# Shaping a minibinder against a Gemmata cupin domain protein

We began with a 65-residue minibinder that laid its first helix, a short strand and its tail against a cupin domain protein from Gemmata. Every structure and every shift in binding here was computed, not measured.

The starting binder: RNLKYAFSEDASPEDRQLGLDYIKDLMDEKLNSPNTLEIEEDGYTKSDPFKDYTDEEIEDLIYDY

The target: MLSALADVLESLPALLDDPTAWDSLIVNRRKPTTYRVFRYLPDGLRISLHKFDPCATHEAYPHPHPWPGAFALLEGSYRMWVGFTPDLESLEPITVTETVLTAGSRYEIIEPRTWHSITPLEECWTVMVNGLPWKERMHGEARKAPRAL

A model of the two together, with the target as the first chain:
Amino acid sequence: MLSALADVLESLPALLDDPTAWDSLIVNRRKPTTYRVFRYLPDGLRISLHKFDPCATHEAYPHPHPWPGAFALLEGSYRMWVGFTPDLESLEPITVTETVLTAGSRYEIIEPRTWHSITPLEECWTVMVNGLPWKERMHGEARKAPRAL
Amino acid sequence: RNLKYAFSEDASPEDRQLGLDYIKDLMDEKLNSPNTLEIEEDGYTKSDPFKDYTDEEIEDLIYDY
């Protein structure tokens, strides 16, 4: 995923020249509140540009991803907790690490048993690239996000 | 505009800020669109494009960051 992120970041200026290709949504059911603009590439990768509002550590919620992802911080800092479960059915991850990421940080989550939570310390701006859902977590493998509708 | 180098590891602070401003402008444009207002209601459209998805699938699509 980090190689795909690097390619996306190189192409991003050209991708931004077409604002009609991007859709938007606000995630505000759980913290941090997230403002997203996103698009798909021809190969099925999704690009998301995020703004995160700061939140308290106890408000940030741990979650796994249904797909592999790579992430770049463009502005701001956030604390990230990373956890791991022994299998896909467990809902009680064991802490692996806690770290603070700042502008210029890049990372990937490419293991389906990996959990994380994000506690922005200030307003943050990021780029995320994700692939197709894991076979082990698939919910309608041929489906794309509703963008295609 | 030529943002060619804005997101490279070697970008100057000025070029990085130019790229960030472009992203911020895109975000403001899209979030102020009439179509975005329909999405802000829990991240779903007015139609039900998610009718075949489970609640867990929908949550993963919406809350992913």

The binder's Phe7, Leu20, Ile23 and Met27 covered a largely hydrophobic surface, with Lys24 and Lys30 adding polar contacts. At the far end, its Tyr65 rested against target Pro32, Phe52, His63 and Ile118. Each step altered the best design so far, the incumbent.

## 1. K30I+G43L+Y63W

For K30I+G43L+Y63W, the prediction was weaker binding than the starting design's. Binder Lys30 had hydrogen-bonded to the backbone of target Pro19 and Trp22, which an isoleucine side chain cannot do. Binder Tyr63 had touched target Arg29, while Gly43 had no lasting partner. The variant could not be placed reliably, so the cause stayed uncertain.

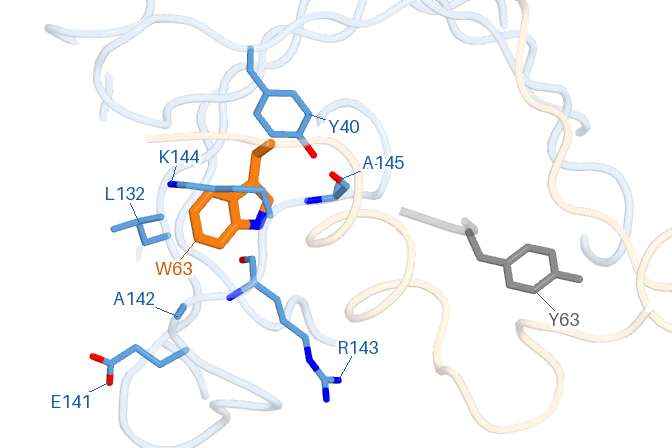
Y63W laid onto the earlier pose near target Tyr40, Leu132 and Arg143, with the old side chain gray, the new one orange and target residues blue. Throughout, dashed lines are the polar contacts of just the one model drawn; a bond that most other predictions lack is treated as absent in the text.

## 2. K4R+D64T

Relative to the incumbent, K4R+D64T left the predicted association about the same, and it was not kept. Binder position 4 stayed peripheral. Threonine gave up Asp64's salt bridge to target Arg46 and hydrogen bond to His65, suggesting that these were dispensable here.

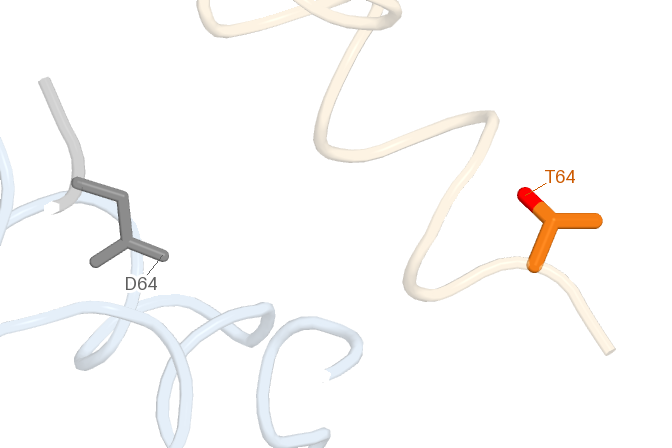
D64T, with the old binder laid onto the new pose and no target residue near enough to draw.

## 3. F7L+L20R

Our model suggested that F7L+L20R hindered recognition of the target. Binder Phe7 had nestled among target Leu9, Leu12, Pro13, Leu16 and Leu74, and Leu20 had lain against target Leu74 and Glu75. No dependable pose emerged, but a smaller side chain and a new charge plausibly suited this greasy patch poorly.

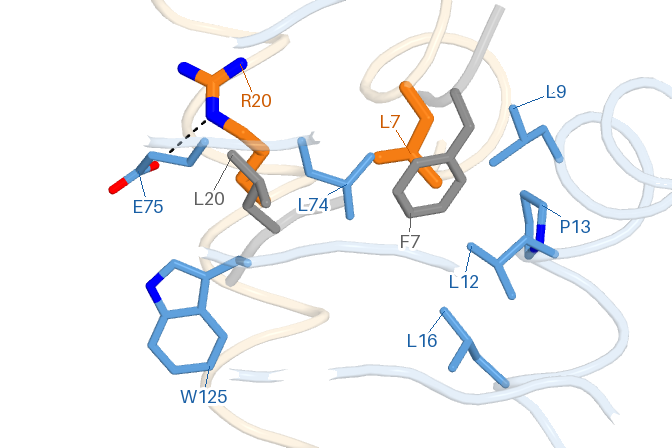
F7L+L20R beside target Leu12, Leu16, Leu74 and Glu75.

## 4. L3E+K24L+E29N

With L3E+K24L+E29N in place, the binder was predicted to fall far short of the incumbent. Its Leu3 and Glu29 had only grazed the target, whereas Lys24 had paired with target Glu75 and leaned on Trp125. Losing that salt bridge was a reasonable suspect, though the new pose was too uncertain to tell.

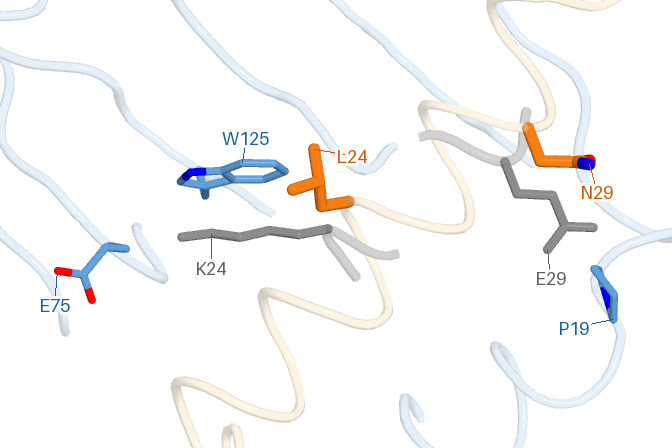
K24L+E29N with target Pro19, Glu75 and Trp125.

## 5. M27D+E59Q

For M27D+E59Q, the computed verdict was greatly weakened binding. Binder Met27 had reached among target Tyr35, Val37, His50 and Trp125, while Glu59 had no stable contact. Burying a carboxylate in place of methionine would carry a steep cost in shedding water, an inference we had no trustworthy pose to check.

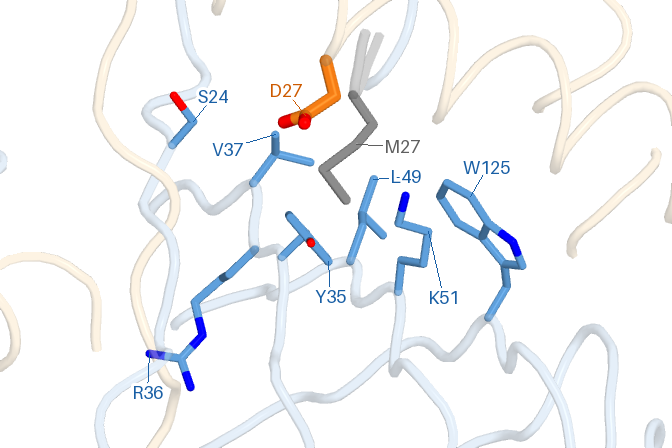
M27D laid onto the earlier pose among target Tyr35, Val37, Leu49 and Trp125.

## 6. Y53R+Y65T

Compared with the incumbent, Y53R+Y65T greatly strengthened the predicted association, and both substitutions were carried forward. The local contacts did not explain it: binder position 53 lost a faint touch on target Arg143, and Thr65 only skimmed the tyrosine's site. Elsewhere, binder Ile39 gained backbone hydrogen bonds with target Asn28 and Arg29, so better strand pairing may have contributed.

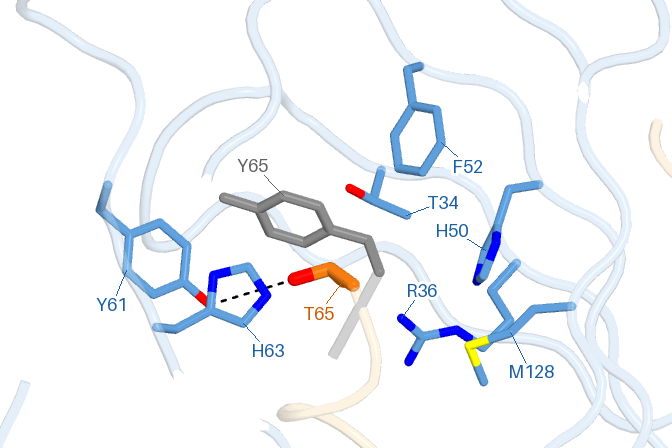
Y65T near target Arg36, Phe52, Tyr61 and His63.

## 7. S8T+E38I+T65Y

The model indicated that S8T+E38I+T65Y enhanced recognition, making this the incumbent. The restored Tyr65 packed against target Pro32, Phe52, Tyr61, His63 and Ile118 and hydrogen-bonded to the backbone of Lys31. Binder Thr8 and Ile38 only brushed target Arg106 and Ile26, respectively. Refilling the aromatic pocket may have helped, but no substitution was tested alone.

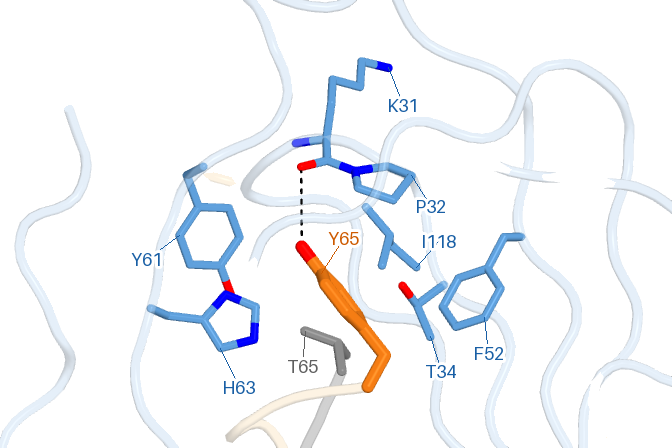
T65Y among target Lys31, Pro32, Phe52 and His63.

## 8. L3I+K30F

Carrying L3I+K30F, the binder was expected to underperform the incumbent. Its Phe30 still lay against target Pro19, Trp22 and Val37, but the ring could not replace lysine's hydrogen bonds to the target backbone. Binder position 3 also loosened its contact with target Pro13, so either change could have mattered.

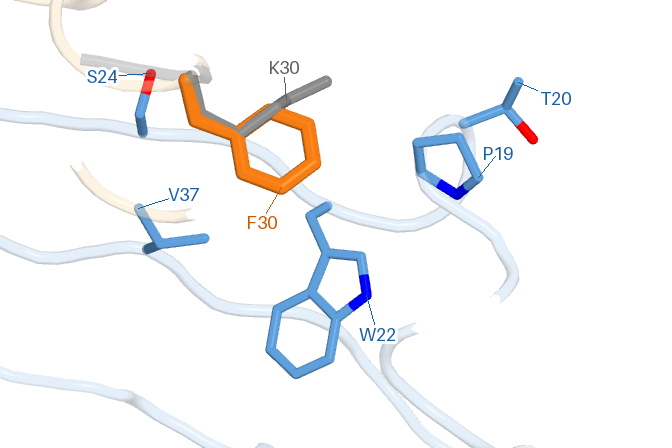
K30F beside target Pro19, Trp22 and Val37.

## 9. E40S+R53Y

For E40S+R53Y, the prediction was improved binding, and this became the incumbent. The binder's restored Tyr53 settled against target Pro146, a common pairing of rings, while Ser40 lost glutamate's hydrogen bond to target Asn28. Binder Asp60 also gained contact with target Pro66 and Trp67. The added packing perhaps outweighed the losses.

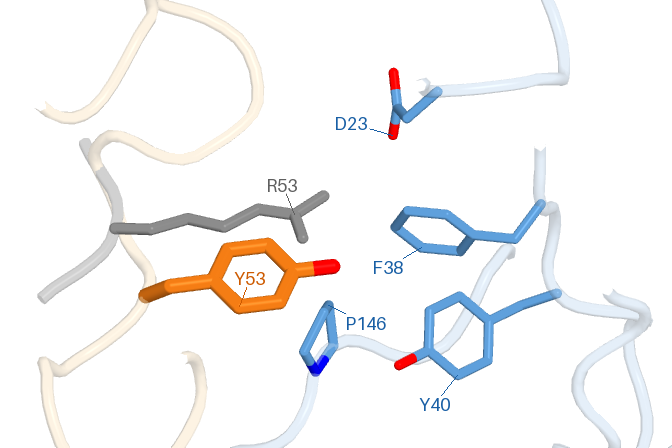
R53Y with target Asp23, Phe38, Tyr40 and Pro146.

## 10. K24E+L61D

Against that incumbent, K24E+L61D sharply weakened the modelled association. Binder Glu24 put a negative charge where lysine had paired with target Glu75. Binder Asp61 gained a salt bridge to target Arg46 but lost leucine's packing against Trp67. The new ion pair apparently could not offset the damage.

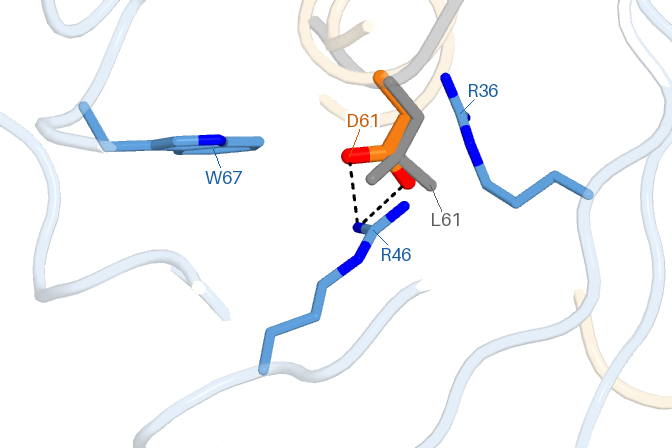
L61D beside target Arg36, Arg46 and Trp67.

## 11. K30L+E57N

Our model suggested that K30L+E57N impaired recognition. Binder Leu30 kept contact with target Trp22 and Val37 but lacked lysine's side-chain hydrogen bonds. Meanwhile, Asn57 let go of target Lys144 and Ala145, which glutamate had held. Either loss could have contributed.

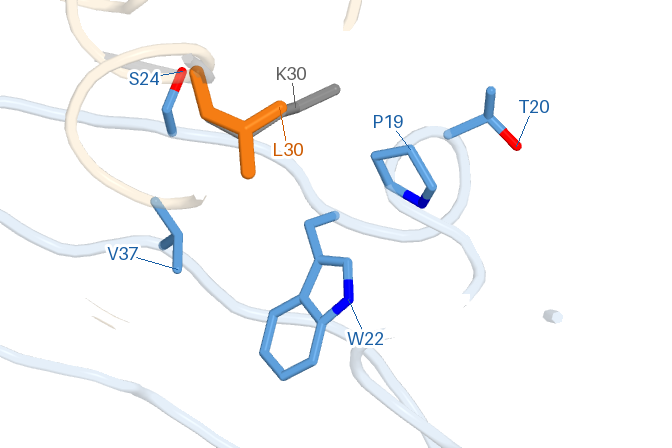
K30L near target Pro19, Trp22 and Val37.

## 12. K30Y+Y53R

With K30Y+Y53R in place, predicted binding fell far below the incumbent's. Binder Tyr30 kept a hydrogen bond to target Pro19 but not to Trp22, and Arg53 traded packing on target Pro146 for a salt bridge with Asp23. Since Y53R had accompanied a gain in step 6, suspicion leaned toward K30Y, although the surrounding sequence now differed.

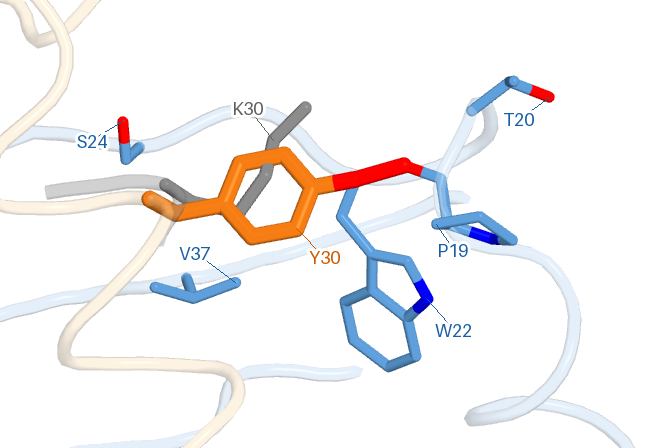
K30Y with target Pro19, Trp22 and Ser24.

## 13. L61I+Y63L

For L61I+Y63L, the computed call was weaker binding. Binder Tyr63 had lain against target Arg30, Tyr61 and His63, with backbone hydrogen bonds to His63 and His65; leucine made only glancing contact. Binder Ile61 exchanged target Trp67 for Leu25 and Phe38. A less securely seated tail was one plausible reading.

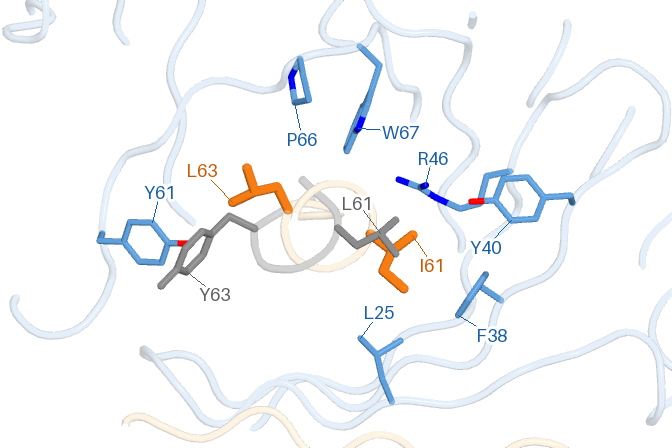
L61I+Y63L among target Phe38, Arg46, Tyr61 and Trp67.

## 14. Y22E+T36V

Relative to the incumbent, Y22E+T36V weakened the predicted association. Binder Glu22 lost tyrosine's hydrogen bond to target Asp17 and most of its contact with Leu16. Binder Val36, shaped like threonine but without the hydroxyl, stayed against target Leu25 and Ile26 yet lost the bond to Ser24. Both changes may have cost something.

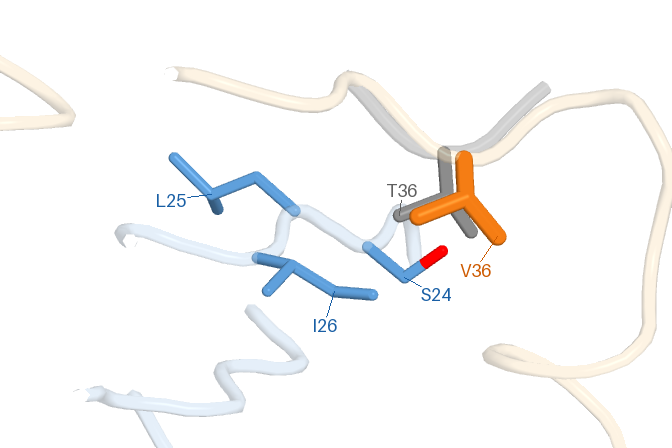
T36V beside target Ser24, Leu25 and Ile26.

## 15. F7V+L20N+K30N

In the model, F7V+L20N+K30N hindered recognition. Binder Val7 reached only target Leu12 in the patch phenylalanine had filled. Asn20 swapped hydrophobic packing for a hydrogen bond to the backbone of target Leu74, and Asn30 no longer reached target Pro19 or Trp22. These side chains were probably too short or too polar.

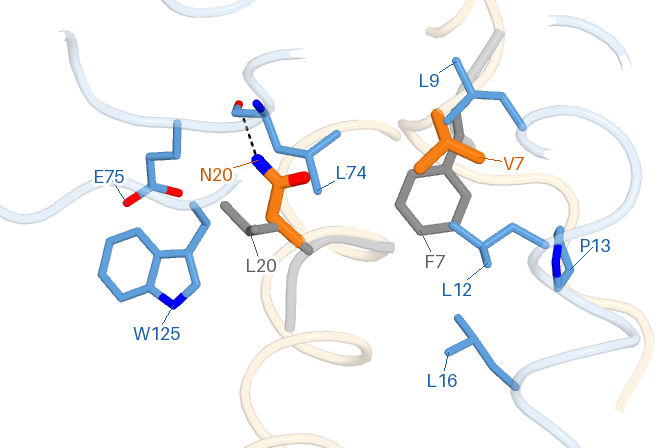
F7V+L20N near target Leu12, Leu16, Leu74 and Trp125.

## 16. L20N+E41Y

Bearing L20N+E41Y, the binder was predicted to trail the incumbent. Its Asn20 again bonded to the target backbone at the expense of packing against target Leu74, Glu75 and Trp125, likely a poor exchange. Binder Tyr41 also made less contact with target Arg29 than glutamate had.

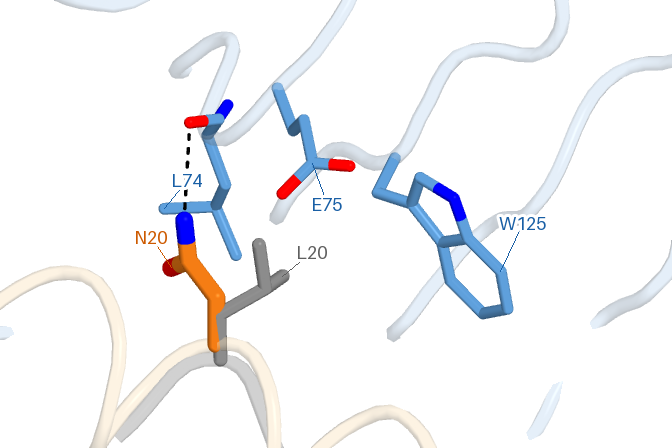
L20N with target Leu74, Glu75 and Trp125.

## What this target wants

The best design came from step 9 and was predicted to bind far better than the start: RNLKYAFTEDASPEDRQLGLDYIKDLMDEKLNSPNTLIISEDGYTKSDPFKDYTDEEIEDLIYDY

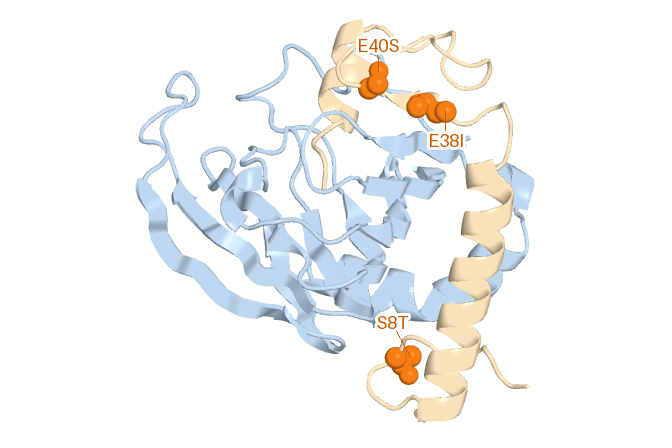
The final complex, with the target pale blue, the binder pale orange and side chains that differ from the start as orange spheres.

Both substitutions from step 6 had been reversed, leaving only S8T+E38I+E40S. All three made only light contact and none was isolated, so direct contacts did not explain the gain. Two removed glutamates in or beside the binder's strand, whose Leu37 and Ile39 paired with the target backbone between Ser24 and Asn28; they may have eased that pairing.

Although substitutions always came in groups, the predictions favored keeping large hydrophobic side chains at binder positions 7, 20 and 27, a lysine at 24 facing target Glu75, and a lysine at 30 that could both pack and donate hydrogen bonds. They also favored the binder's Tyr22 and Thr36 with their hydroxyls, Leu61 against target Trp67, and Tyr63 in the tail. Binder Tyr53 and Tyr65 packed well in the final design, though one improved design had lacked both.

The predictions argued against acids at binder positions 24, 27 and 61, smaller side chains at 7, polar ones at 20, and every replacement tried for Lys30. Designs that gained a salt bridge or hydrogen bond while surrendering hydrophobic packing at the same position repeatedly fared worse.